Recognition of a putative head-tail joining protein by a minibinder

A site that mixes arginines and a lysine with aromatic rings poses a double problem: a partner must pair with charges that water already solvates well, while fitting closely against nonpolar surfaces. Here the site belongs to a putative head-tail joining protein from Acidovorax radicis, and the partner is a helical minibinder of 91 residues. All structures and binding outcomes below are computed, and none comes from an experiment.

Target: MQAGRISLKCLLQQPSGAVDELQQPIPDDWVTIAEPWCDPVSQSGIEAIRAGADTSVVRVSMGMRARAGVTAAMRLVGKYSGTVYQIEAVLPDNRDRSRMFLVCKVVS

Starting binder: NKKKKKKKLKKLIKLAIQFLKKILGEDYDGFLKEIEDYFDENFNLKKNATAETFISFLMEKADKGVLSDEDYDEFEKILDKIYEELLKQQQ

In silico complex, binder last:
């Protein structure tokens, strides 16, 4: 067994688009569109320190099978942990085009 | 109930193996041996293994090749079921 890889079952979610009686978007209302197995591959905390940026933000790159339609309006939620990962960037995997990386900000 | 759960888990693992067989080629027999190393004689995960480490092991093997999108979706659903059955062993 190779050390270092841990697969996480995640919920890929997008805003529902639902509105209340005043036609205002309902906050924090998500619809799950897929449940990919993801693997965390890096954290950006060291990079932020080198650039002199605010180190209060924890970022994780999540590898998963390539999927069309993934956007930064979406999020990943660890199905069993409940950890929320807000997607900030969608990147191709240069090593394997059947895969992609999602640069995520850890929210909870 | 225990025997029925083991039979279901075995079937699911065999299904997952079929997707990996065409990727592994000559490594297939070594792969089957590695799977046996995760389980004891009663087909329970050994103490040094978890459901998560077994799933990670299967996913790493899948990454050695390219499954079609359709095959990958089916493989992933099988892994979900394997994971759920393995969690039941810990009950």
């Amino acid at each position: 067994m190779q050390a270092g890889r841990i697969s996480l079952k995640c919920l890929l979610q997008q805003p529902s688009g639902a509105v209340d009686e005043l036609q205002q978007p309902i906050p924090d209302d998500w619809v799950t569109i897929a449940e990919p197995w993801c693997d965390p591959v890096s954290q950006s905390g060291i990079e932020a320190i080198r650039a002199g940026a605010d180190t209060s933000v924890v970022r994780v790159s999540m590898g998963m099978r390539a999927r069309a339609g993934v956007t930064a309006a979406m999020r990943l939620v660890g199905k069993y942990s409940g950890t929320v990962y807000q997607i900030e960037a969608v990147l191709p995997d240069n090593r394997d085009r059947s895969r992609m990386f999602l640069v995520c900000k850890v929210v909870s | 109930n225990k025997k029925k759960k083991k039979k279901k888990l075995k079937k699911l693992i065999k299904l997952a193996i079929q997707f990996l067989k065409k990727i592994l080629g000559e490594d297939y027999d070594g792969f089957l041996k590695e799977i046996e190393d995760y389980f004891d004689e009663n087909f329970n995960l050994k103490k040094n293994a978890t459901a998560e480490t077994f799933i990670s092991f299967l996913m790493e093997k899948a990454d050695k090749g390219v499954l079609s999108d359709e095959d990958y979706d089916e493989f992933e659903k099988i892994l979900d079921k394997i994971y759920e059955e393995l969690l039941k062993q810990q009950q």

The binder engages mainly through helices 3 and 4 and the loop between them. Each step alters the best design so far, called the incumbent. Changed residues belong to the binder, and the residues they touch belong to the target.

1. I55V, E60Q and S68Y replace Ile55 and Glu60 of helix 3, which rest against Trp37 and Arg5 respectively, and loop residue Ser68, which grazes Arg65. The step is expected to reduce affinity and is dropped. No reliable bound arrangement emerges, so contacts cannot explain the loss.

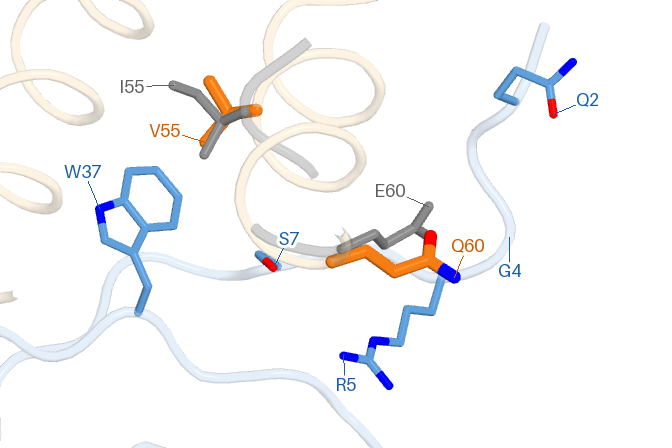
E60Q and I55V near target Arg5, Ser7 and Trp37, with old side chains gray, new ones orange and target residues blue. These views use one predicted model apiece and draw its polar contacts as dashes; the text goes by what most predictions agree on, which may be fewer bonds.

2. Y38F alters a helix 2 tyrosine lying against Met1, and I55M the isoleucine on Trp37. Predicted binding is essentially unchanged, so the starting design stays. Phe38 has no lasting contact, Met55 still meets Trp37, and binder Leu87 now reaches target Tyr80; loss and gain may cancel.

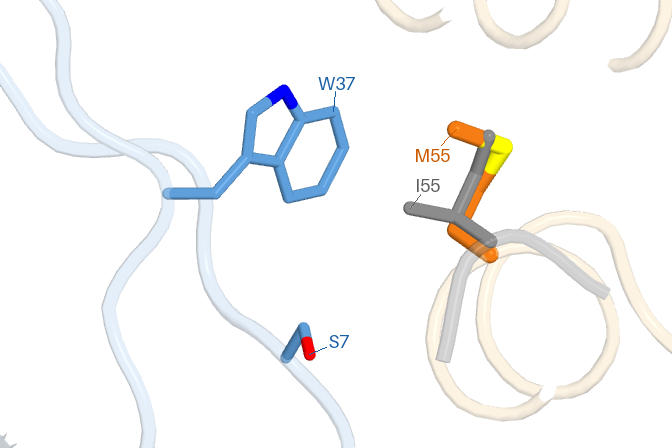
I55M beside target Ser7 and Trp37.

3. S56V replaces a helix 3 serine hydrogen-bonded to the Ser7 backbone. In helix 4, Y72V removes a ring lying on Arg65, and L79M alters a leucine grazing Trp37. Together they are predicted to diminish binding sharply. The binder's placement becomes uncertain, perhaps through crowding at position 56 or loss of the ring.

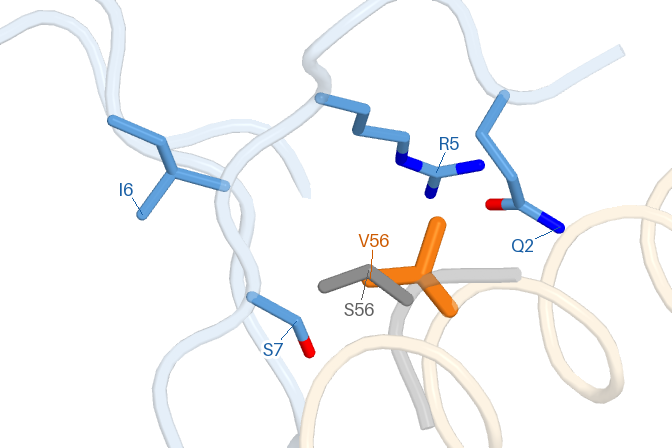
S56V beside target Arg5, Ile6 and Ser7.

4. S68R, D69S and Y72F all surround target Arg65, which Ser68 brushes, Asp69 holds in a salt bridge and Tyr72 leans on. Expected affinity is greatly reduced, and no dependable complex results. Removing an acid while adding a positive charge plausibly makes this patch inhospitable to an arginine.

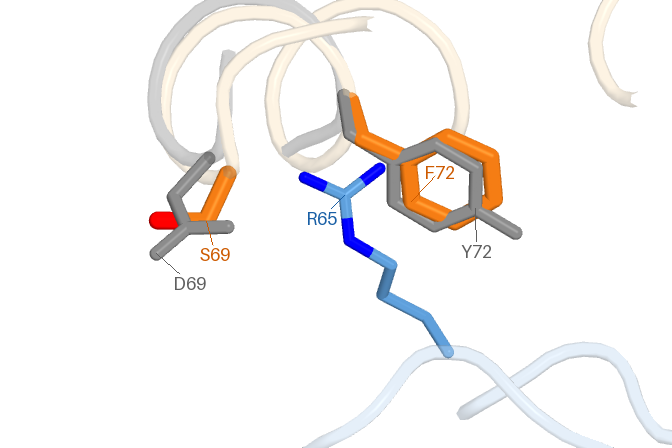
Y72F and D69S at target Arg65, superimposed on the earlier design's pose.

5. D63Y replaces the helix 3 aspartate bridging Arg5 and Arg99, while E76M replaces a helix 4 glutamate that touches Trp37 and hydrogen-bonds to its backbone. The pair is predicted to diminish binding. Tyr63 bonds to target Asp39 and lies against Arg99, and binder Met76 and Leu79 contact Trp37. These contacts apparently fail to repay the lost salt bridges and backbone bond.

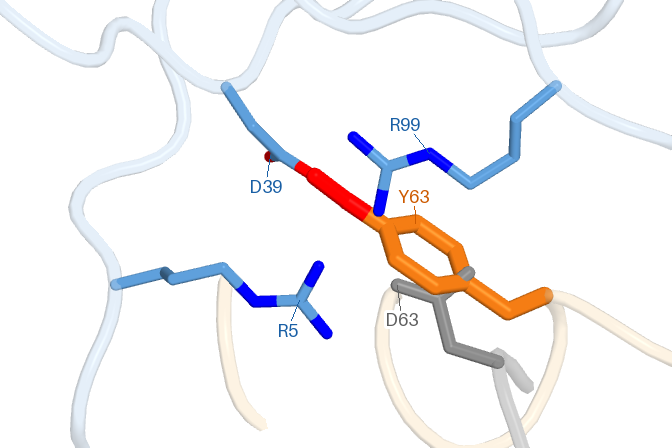
D63Y among target Arg5, Asp39 and Arg99.

6. S56L and E76H exchange the side chains that hydrogen-bond to the backbones of Ser7 and Trp37. This step is expected to reduce affinity severely. No trustworthy geometry is available, but leucine cannot make serine's bond and may be too bulky, while histidine is a poor mimic of glutamate.

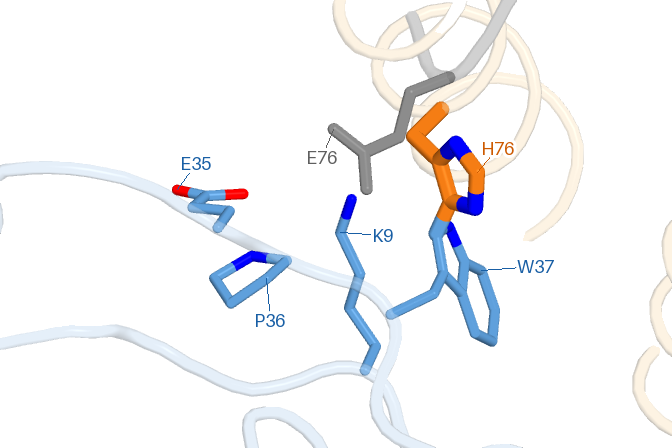
E76H near target Lys9, Glu35, Pro36 and Trp37.

7. E60N, D80N and Y83Q introduce amides. Glu60 rests on Arg5; in helix 4, Asp80 pairs with Lys9 and hydrogen-bonds to Trp37, close to the like-charged Glu35, while Tyr83 lies against Trp37 and Tyr80. Predicted binding is much diminished, with no well-defined complex. Losing the salt bridge and aromatic packing may outweigh any relief of repulsion.

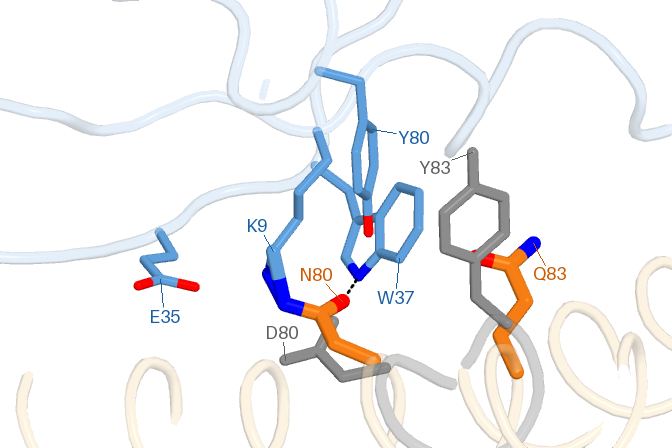
D80N and Y83Q facing target Lys9, Glu35, Trp37 and Tyr80.

8. I55Y, M59Q and E60Y remodel helix 3, where Ile55 meets Trp37, Glu60 meets Arg5, and Met59 skims both as well as Ser7. A large reduction in affinity is expected. The binder finds no convincing position, possibly because two new rings obstruct the helix's approach.

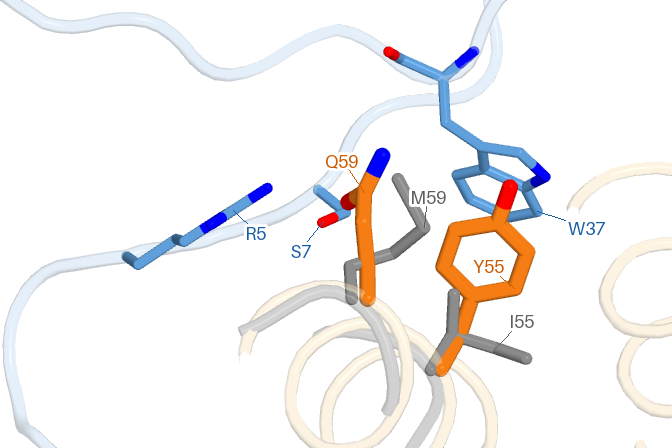
I55Y and M59Q overlaid on the earlier design's pose, near target Arg5, Ser7 and Trp37.

9. S56D puts a charge in place of the serine bonded to Ser7, and D80V removes the acid serving Lys9 and Trp37. The combination is predicted to diminish binding greatly, and the starting design remains the incumbent. The new contacts are uncertain, though valine can make neither of Asp80's polar interactions and aspartate may fit poorly against the target backbone.

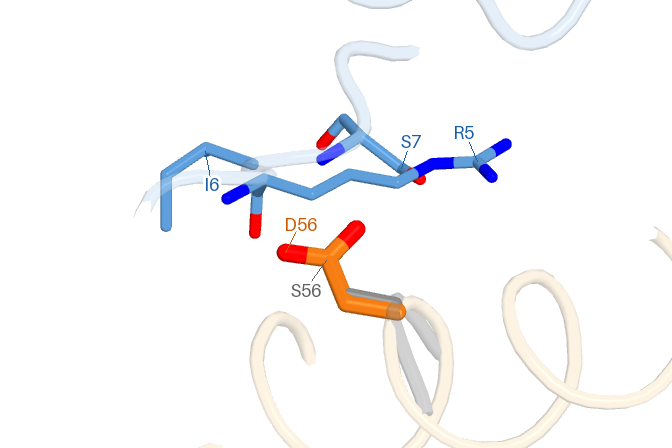
S56D placed on the earlier design's pose, beside target Arg5, Ile6 and Ser7.

10. Y38V, E60Y and Y83L alter the residues resting, respectively, on Met1, on Arg5, and on Trp37 and Tyr80. They are expected to reduce affinity substantially. Without a credible complex the cause is unclear, although leucine may cover the two target rings less well than tyrosine.

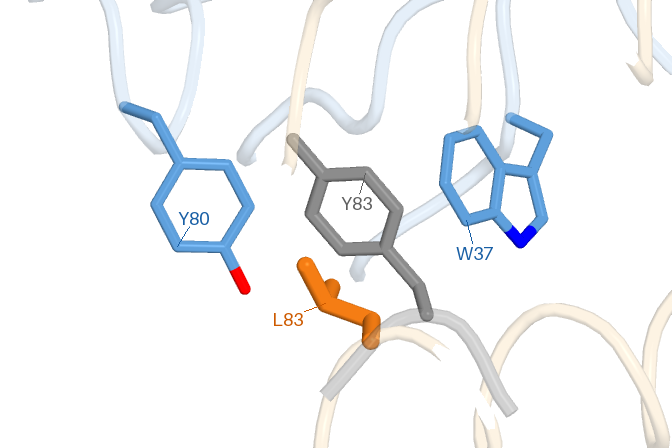
Y83L beside target Trp37 and Tyr80.

11. S56G removes the side chain bonded to the Ser7 backbone, and M59V shortens the methionine skimming Arg5, Ser7 and Trp37. The pair is predicted to boost binding strongly, and this design becomes the incumbent. Both new residues touch the target only lightly, but binder Glu52 gains a backbone-to-backbone hydrogen bond with Ser7, Ile55 now meets Ser7, and Leu79 settles against Trp37. Smaller residues probably let helix 3 approach more closely, though neither change is tested alone.

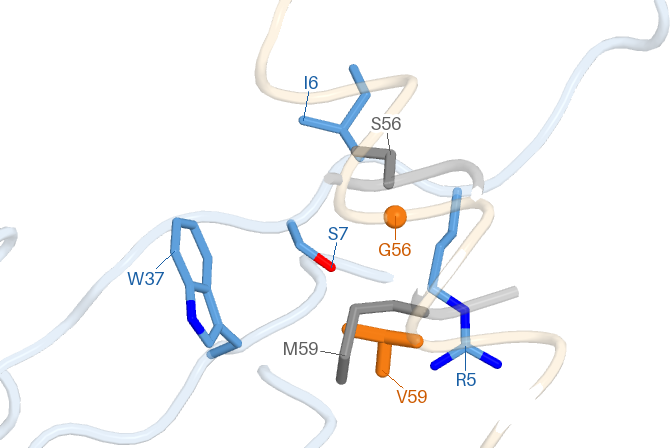
S56G and M59V facing target Arg5, Ile6, Ser7 and Trp37.

12. E34Y and D37N in helix 2, with E84R in helix 4, replace acids that graze Gln2, Met1 and Tyr80 respectively. Expected affinity is reduced relative to the new incumbent. Tyr34 and Asn37 make no persistent contact, while Arg84 hydrogen-bonds to Tyr80 but approaches target Lys79. Binder Asp80 now merely touches Lys9, losing its salt bridge and its bond to Trp37. These losses and the charge repulsion may outweigh new Trp37 contacts from binder Val59 and Glu76.

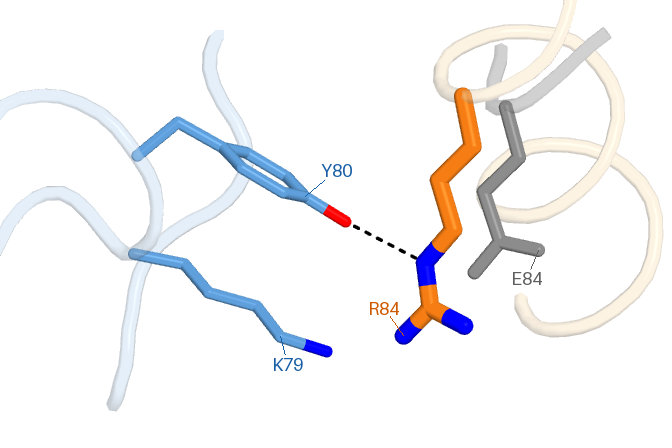
E84R near target Lys79 and Tyr80.

13. A51P in helix 3 and V66T in the loop alter residues with no stable target contact, while E60S shortens the glutamate lying on Arg5. The step is expected to enhance affinity, and all three changes pass into the incumbent. Ser60 still meets Arg5, and Pro51 and Thr66 remain unengaged, so the contacts leave the gain unexplained.

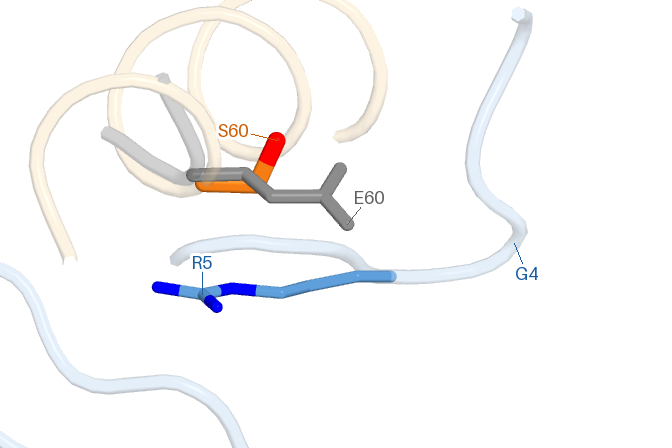
E60S beside target Gly4 and Arg5.

14. L67M alters the loop residue whose backbone hydrogen-bonds to Arg65, and D69Y replaces that arginine's salt-bridge partner. Binding is predicted to diminish. Met67 keeps the backbone bond, but Tyr69 only brushes target Arg65 and Ala66, and binder Glu76 loses its bond to the Trp37 backbone. The missing charge pair is a likely cause.

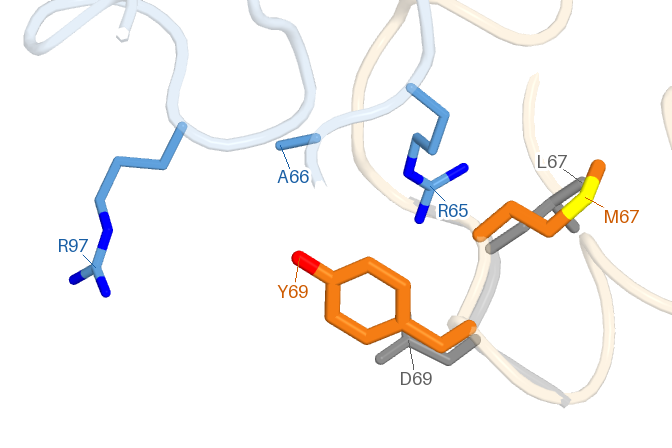
D69Y and L67M near target Arg65, Ala66 and Arg97.

15. Y38S, T53F and G65Q alter marginal contacts: Tyr38 with Gln2, Thr53 of helix 3 with Arg5 and Ile6, and loop Gly65 with Ser98. Expected affinity holds about level, and the incumbent stays. Phe53 lies across target Gly4, Arg5 and Ile6, Ser38 disengages, and Gln65 still grazes Ser98. The added packing may be offset, since binder Asp63 stops packing against Arg99 and Glu76 loses its bond to the Trp37 backbone.

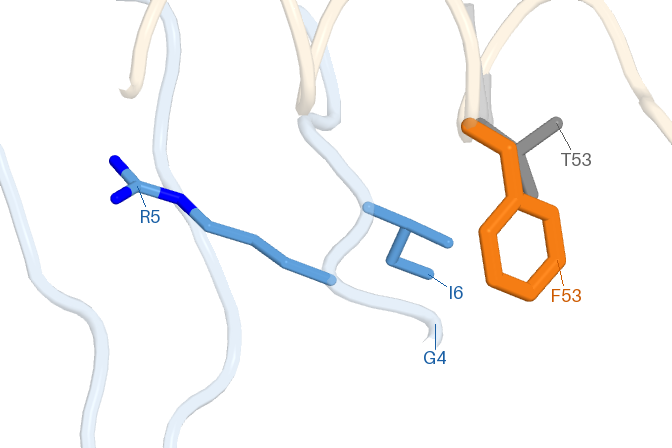
T53F beside target Gly4, Arg5 and Ile6.

16. Y38F, V59I and K64Q also alter light contacts: Tyr38 with Gln2, Val59 with Arg5, Ser7 and Trp37, and loop Lys64 with Asp96 and Ser98. Little difference in binding is predicted, and the changes are set aside. Phe38 and Gln64 lack steady partners. Ile59 presses on Arg5 and Trp37 while binder Leu79 loses its packing on that ring, suggesting an even trade.

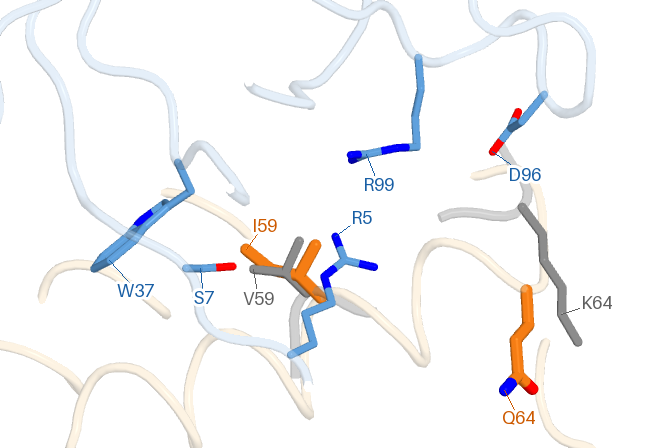
V59I and K64Q with target Arg5, Ser7, Trp37, Asp96 and Arg99.

17. E34I replaces a glutamate brushing Met1 and Gln2, and D63E lengthens the acid bridging Arg5 and Arg99. Affinity is expected to stay much the same, so the incumbent stands. Ile34 makes no lasting contact, and Glu63 keeps both salt bridges despite nearing the like-charged target Asp39. Charge seems to matter more than length here.

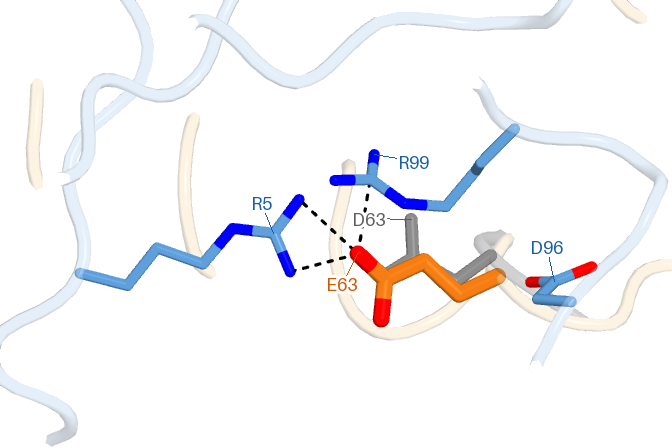
D63E among target Arg5, Asp96 and Arg99.

The best design overall comes from step 13. It carries A51P, S56G, M59V, E60S and V66T, which together are expected to enhance affinity greatly over the start, and its interface is modelled with confidence.

Final binder: NKKKKKKKLKKLIKLAIQFLKKILGEDYDGFLKEIEDYFDENFNLKKNATPETFIGFLVSKADKGTLSDEDYDEFEKILDKIYEELLKQQQ

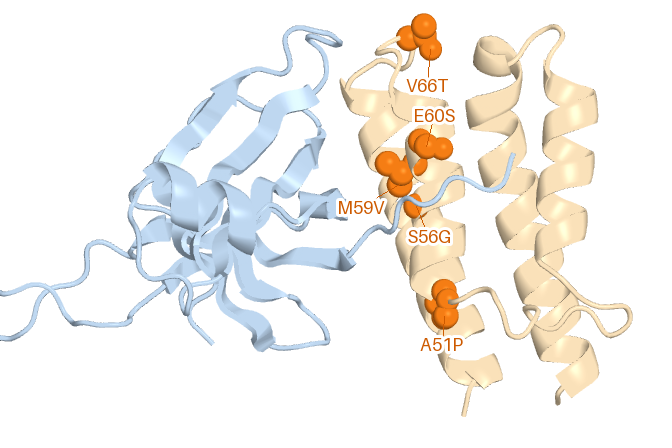
The final complex, with the target pale blue, the binder pale orange and side chains that differ from the start as orange spheres.

The predictions favor a binder that answers the target's basic residues with acids: aspartate or glutamate at position 63 for Arg5 and Arg99, Asp69 for Arg65, and Asp80 for Lys9. Binder Tyr72 and the backbone at position 67 complete the setting for Arg65. Around target Trp37, they favor aliphatic side chains at 55 and 79, hydrogen bonds from Glu76 and Asp80, and the ring of Tyr83, which also meets target Tyr80.

Opposite target Arg5 to Ser7, the preferred helix face is compact, with glycine at 56, valine or isoleucine at 59 and serine at 60, and the backbone of binder Glu52 bonds to that of Ser7. Because every step combines changes, these individual preferences remain inferences. Added packing at the rim brings no clear predicted gain, and the predictions disfavor larger residues at 56, tyrosines at 55 or 60, a positive charge beside target Arg65 or Lys79, and removal of the salt-bridging acids.